How does a small helical protein hold on to a surface where tyrosines and aliphatic side chains lie among charged loops? It has to cover the nonpolar groups while compensating any charge it takes out of water. That is the problem posed by our target, a putative 3-methyladenine DNA glycosylase from Archaea.

Here is the target: MTELKRLNREFFTKDTKNVARELLGNYLVRETEKGHMIGKILEVEAYLGPDDKASHSYNYRKTERTKVMYMKPGALYIYLIYGLYYCLNVITEPEQMPCAVLIRQLFPIDGIELMIANRNAKIGKNFKNLVDGPGKLCIALDITKDKFNGKDSCSSKSKLYFAQGEKIPKERILFNKRIGVDYAEEDKDRLLRFTIKNEIA

And here is the 72-residue minibinder we start from: SLINPKNLKLMKEAMREEKAEHKDLKPNTPEGLFKDFKTMMDDPGLDIEMGKEEYNRLLEIGKKTIDEVFAE

The two are predicted to dock like this:
Amino acid sequence: MTELKRLNREFFTKDTKNVARELLGNYLVRETEKGHMIGKILEVEAYLGPDDKASHSYNYRKTERTKVMYMKPGALYIYLIYGLYYCLNVITEPEQMPCAVLIRQLFPIDGIELMIANRNAKIGKNFKNLVDGPGKLCIALDITKDKFNGKDSCSSKSKLYFAQGEKIPKERILFNKRIGVDYAEEDKDRLLRFTIKNEIA
Amino acid sequence: SLINPKNLKLMKEAMREEKAEHKDLKPNTPEGLFKDFKTMMDDPGLDIEMGKEEYNRLLEIGKKTIDEVFAE
């Protein structure tokens, strides 16, 4: 686990659904002065940009918040949903195509004591409640909009990046509807939430 | 606790952003946005460490804040 290979920009330039599925099993890495924290990605959602009513960039919407989505693939897009919790996204496809993948759930691999300290909450058996949701993982890994929004995860200087982990066979990937997108009309039913069989909470 | 002056200001700003991003979708109403807000509060991924009283207070504050945003 000590020799991590960063995922490069080419990985994120691909089709968003492929990036989302391929991210499963790979690692999210947060480096801090207190140590590093590593989680294995267990659940993601794809947001297909201008043609996706659930995407912040639907119909080429470009606001102060969504302009980050038009940056280079591998850029980090982080927002505070309804003031409740941060959502961590990585931008995909060529620059100016505003697609993204939301990271929804991790399994803790390393730096677990620091994650627990950051969560400041009751952590259950097998690390239940530690990083098994989109807001929880951001709290645990100390990920906020102010620290990382618009930053390039592919930069060698990045303190929040993706690294090669476990290769997940296609047959182990489950397809489901996205969560919290009822406003998206017919697009709420697209099967763009991906999980690893028998590994989600 | 999510109920503190700094976070409530951030909540209002975030609700303005959500309203603006929903302008092309139906419905874009206080009731619609509140439904979405409640859905995100109930999302197991949030798993809020709060009791029933704080949950209900946050829900009431969210509803009031949404109404204020739409009155702007």

All structures and outcomes are computed, so statements about binding describe a predicted interface that no experiment has tested. We compare each variant with the parent sequence, meaning the best design up to that point.

## E17D

We begin in the binder's first helix with E17D, which is predicted to be neutral. Glutamate forms a salt bridge with the target's R65. The shorter aspartate stays against that arginine but loses the bridge, suggesting that this pairing adds little. The parent sequence stands.

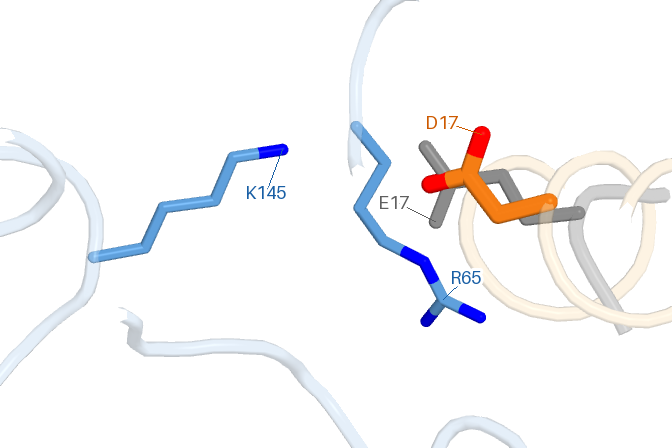
E17D near target R65 and K145, with the old side chain gray, the new one orange and target residues blue. Here and below, any dashes link polar atoms that lie close in one sampled model; the description keeps to bonds found in a majority of the models.

## L33M

In helix 2, L33M leaves predicted affinity about the same. Leucine and methionine both rest against the target's Y82, so either flexible, nonpolar side chain seems to serve. We keep leucine.

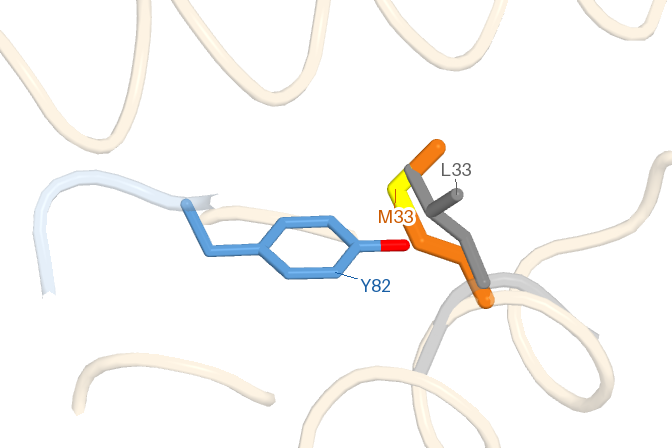
L33M beside target Y82.

## E18R

Reversing a charge in helix 1 with E18R has no clear predicted effect. A salt bridge to the target's R65 gives way to neighboring positive charges, but arginine keeps contact with target Y82 and also reaches Y183. The added contact may offset the repulsion. The swap is set aside.

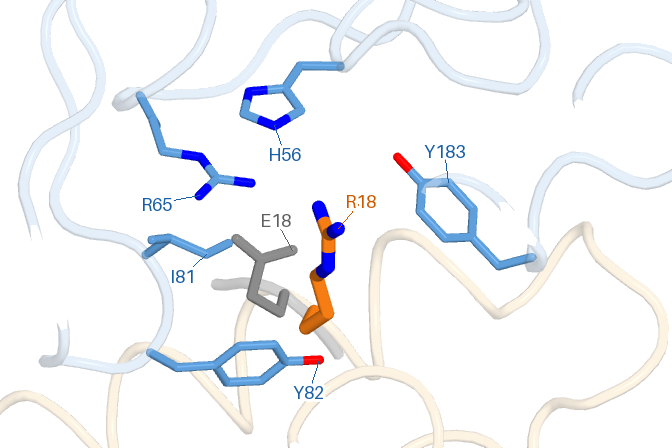
E18R among target H56, R65, I81, Y82 and Y183.

## L25F

With L25F, in the loop after helix 1, the variant is predicted to bind better. Leucine lies against the target's K53, Y58 and Y183; phenylalanine keeps those neighbors and extends to A184 and E185. The broad ring plausibly covers this patch more fully, and binder M11 and M15 also settle against target Y82. This becomes the parent sequence.

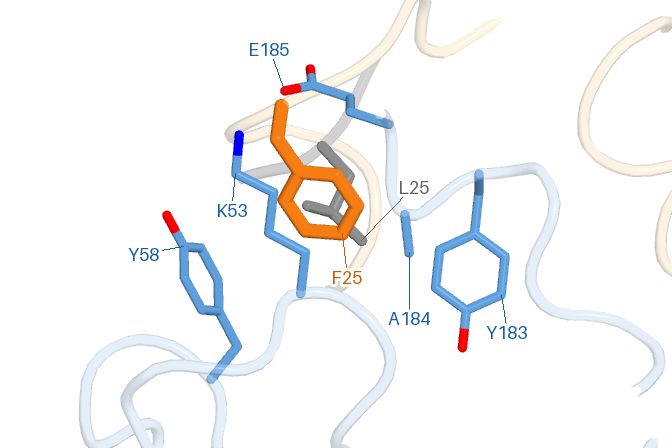
L25F with target K53, Y58, Y183, A184 and E185.

## G45N

Next comes G45N, between helices 2 and 3, and predicted affinity is far lower. The glycine backbone hydrogen-bonds to the backbone of target K136. Asparagine loses that bond and only grazes the surrounding target surface. Such a close approach may leave no room for a side chain, so glycine stays.

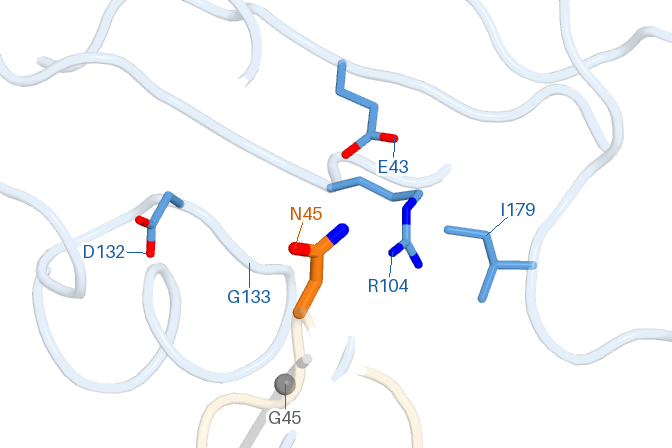
G45N, with the old binder laid onto the new pose, near target E43, R104, D132, G133 and I179.

## F37W

Enlarging a ring in helix 2 with F37W is predicted to be deleterious. Phenylalanine touches both Y82 and L84 of the target, whereas tryptophan keeps only Y82. Binder L2, L10 and M11 lose contacts too, as though the larger ring disturbs the fit nearby. We retain phenylalanine.

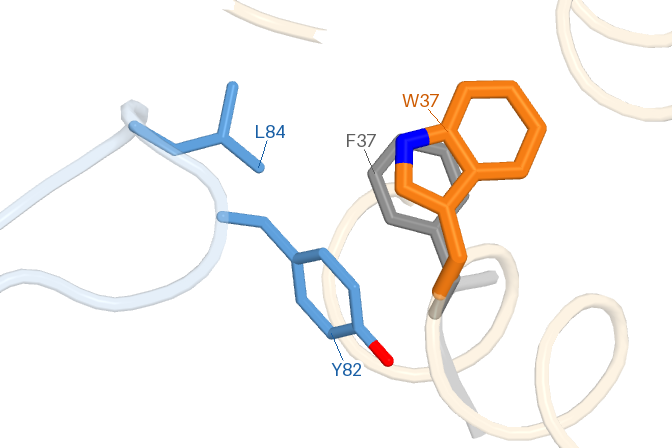
F37W beside target Y82 and L84.

## E18W

Back in helix 1, E18W is predicted to bind far better. Glutamate's salt bridge to target R65 and its contact with Y82 disappear, and tryptophan lies against target Y183. Binder K26, P27 and K35 gain contacts along the same target loop. Arginine also reached Y183, without benefit, so the large aromatic face probably matters more than reach alone. We carry this swap forward with L25F.

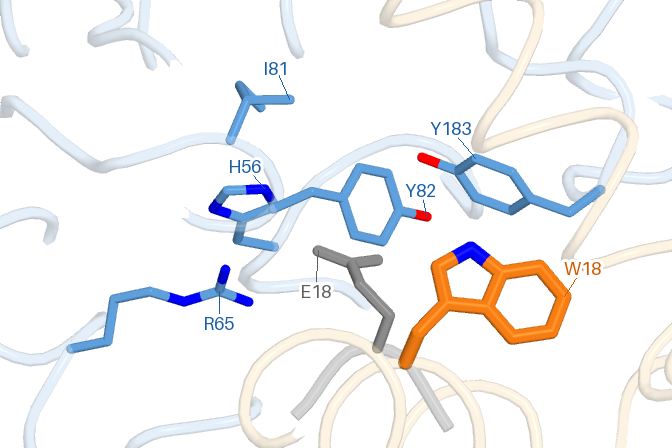
E18W among target H56, R65, I81, Y82 and Y183.

## H22Y

One helical turn along, the predicted effect of H22Y is negative. Either ring meets the target's Y183, but with tyrosine present, binder W18 loses its own contact there. The two may compete for space, and histidine remains.

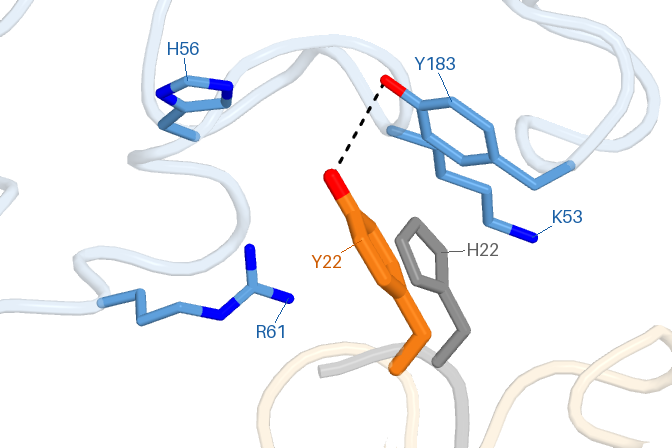
H22Y with target K53, H56, R61 and Y183.

## E49D

Shortening an acid in helix 3 with E49D lowers predicted affinity. In the current parent sequence, glutamate forms a salt bridge with the target's R119; aspartate touches target A121 instead. The charge is unchanged but apparently falls short of its partner. We stay with glutamate.

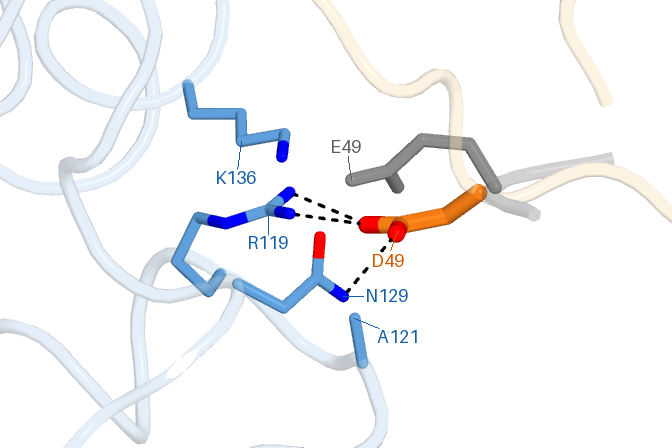
E49D near target R119, A121, N129 and K136.

## L33Y

The helix 2 variant L33Y is predicted to bind worse. Leucine sits against the target's Y82, which tyrosine hardly brushes, and binder P27 and K35 lose contacts with target Y183 and D182. Since methionine was tolerated, the rigid ring or its hydroxyl is the likely difficulty. The swap is dropped.

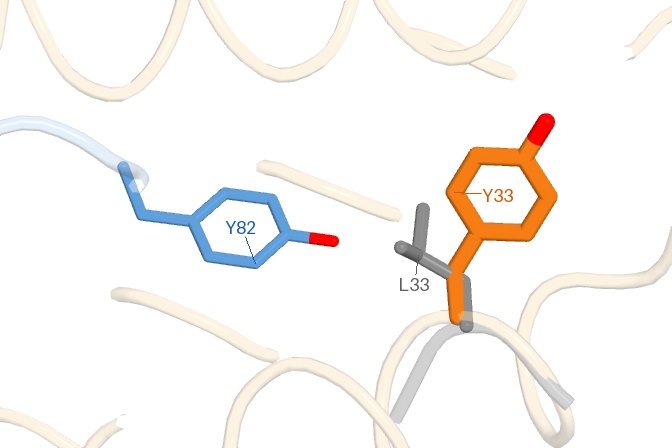
L33Y beside target Y82.

## D36F

D36F, also in helix 2, has a negative predicted effect. Aspartate hydrogen-bonds to the target's Y82. Phenylalanine spreads over Y82, G180 and Y183 but cannot make that bond. Wider coverage seems a poor trade for this polar interaction, so we keep aspartate.

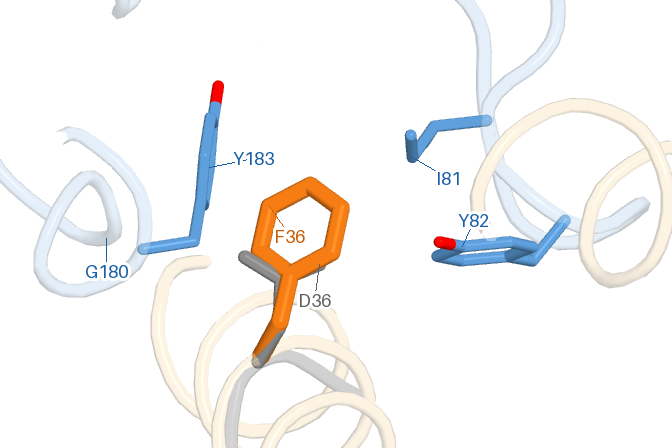
D36F with target I81, Y82, G180 and Y183.

## D43W

Near the end of helix 2, D43W is predicted to be deleterious. Aspartate pairs with the target's R104 while touching I179. Tryptophan contacts both and adds P134, but forfeits the salt bridge, which probably accounts for the loss. The parent sequence is unchanged.

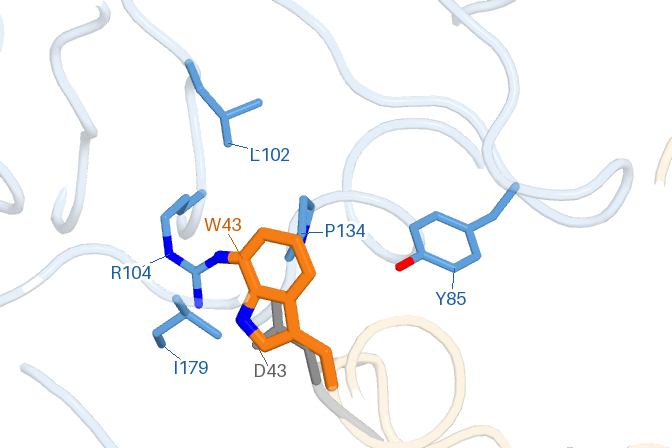
D43W among target Y85, L102, R104, P134 and I179.

## D43E

At the same position, D43E is predicted to be neutral. Glutamate preserves both the bridge to target R104 and the contact with I179. Taken with the tryptophan variant, this suggests that charge matters here more than exact length. Aspartate stays.

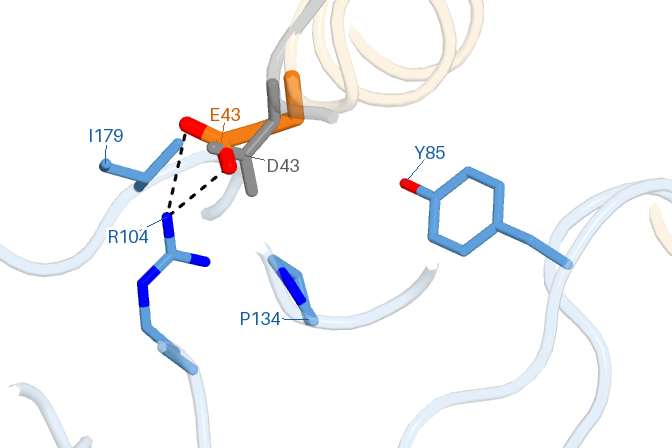
D43E with target Y85, R104, P134 and I179.

## L58S

Moving to helix 4, we find that L58S gives lower predicted affinity. Leucine meets the target's L84, while the small, polar serine finds no lasting partner on the target. Losing that hydrophobic contact is the likely cost, and we retain leucine.

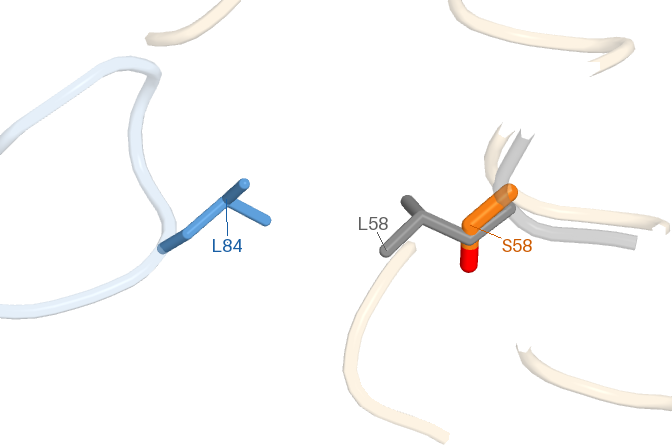
L58S near target L84.

## W18L

With W18L in helix 1, the predicted effect is strongly negative. Leucine touches the target's Y82 in place of Y183, and binder P27 and L33 lose their contacts with these tyrosines. Hydrophobicity alone appears insufficient: the size and flat shape of the indole seem to count. Tryptophan remains.

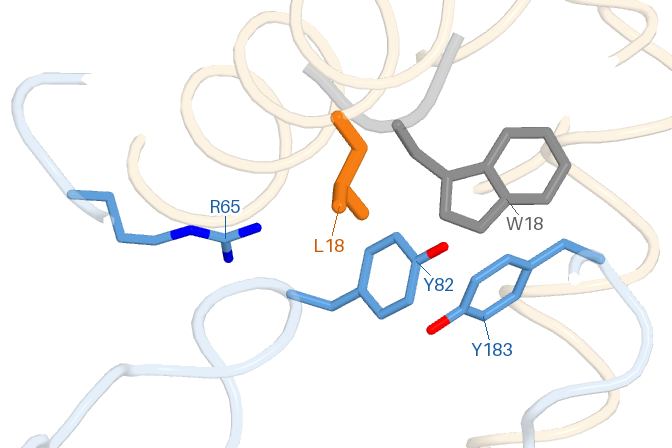
W18L with target R65, Y82 and Y183.

## P44G

At the end of helix 2, P44G is predicted to be beneficial. Proline rests on the target's Y85, whereas glycine only skims Y85 and K136, so its own contacts don't explain the gain. A freer backbone may let helix 3 settle, since binder L46 now meets target Y85 and binder I48 meets target N129. This variant becomes the parent sequence.

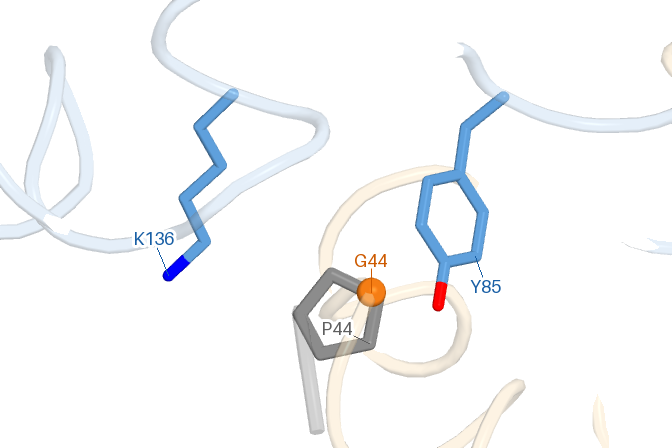
P44G beside target Y85 and K136.

## P27L

Replacing a proline in the loop after helix 1, P27L makes little difference to predicted affinity. Both residues contact the target's Y183, so proline's rigidity seems dispensable here. We don't carry the swap forward.

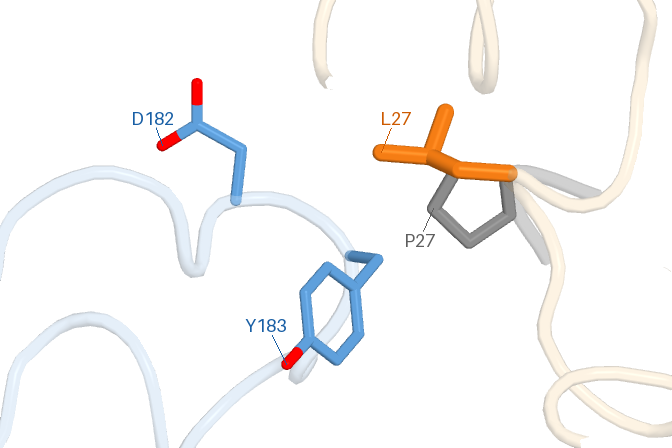
P27L near target D182 and Y183.

## F25S

In the same loop, F25S is predicted to bind about as well as the parent sequence. The ring's contacts with target K53, Y58 and Y183 give way to a hydrogen bond to the Y183 backbone. That bond may compensate, or the ring may matter less now that the binder has W18. Phenylalanine stays.

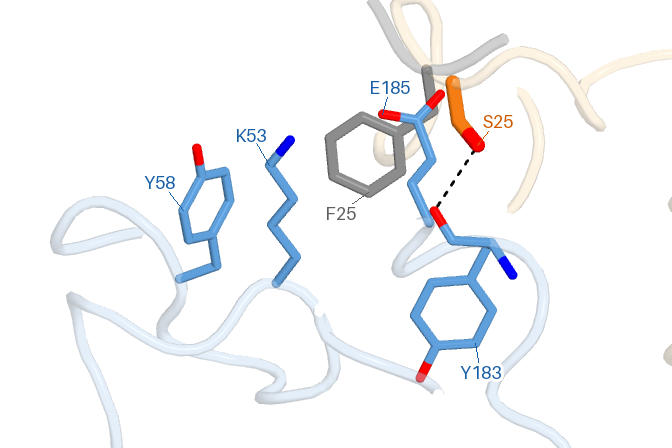
F25S with target K53, Y58, Y183 and E185.

## The design and its interface

The best design overall is E18W/L25F/P44G, which is predicted to bind far better than the start.

Its sequence is: SLINPKNLKLMKEAMREWKAEHKDFKPNTPEGLFKDFKTMMDDGGLDIEMGKEEYNRLLEIGKKTIDEVFAE

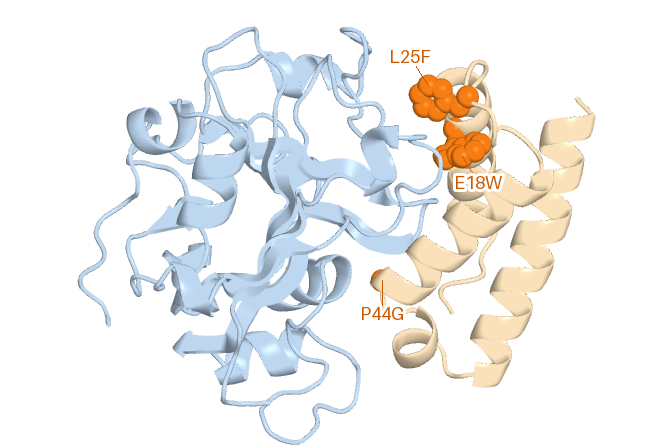
The whole final complex, with the target pale blue, the binder pale orange and side chains that differ from the start as orange spheres.

So what does this target want? The predictions favor a binder that fits closely around the target's Y82 and Y183. The clearest preference is for tryptophan at binder position 18, against Y183, with histidine beside it at 22. At binder position 25, phenylalanine is favored over leucine, although serine does about as well in the final setting. Around target Y82 and L84, the models prefer nonpolar side chains of suitable size on the binder: leucine or methionine at 33, phenylalanine at 37 and leucine at 58.

Among the binder's polar positions, they favor aspartate at 36 to hydrogen-bond with target Y82, either acid at 43 for target R104, and glutamate at 49 to reach target R119. Where helix 2 turns toward helix 3, they favor glycine at both 44 and 45.

The swaps to avoid, by these predictions, put bulkier rings at 22, 33 or 37, replace the acids at 36 or 43 with aromatics, shrink the side chains at 18, 49 or 58, or put asparagine at 45.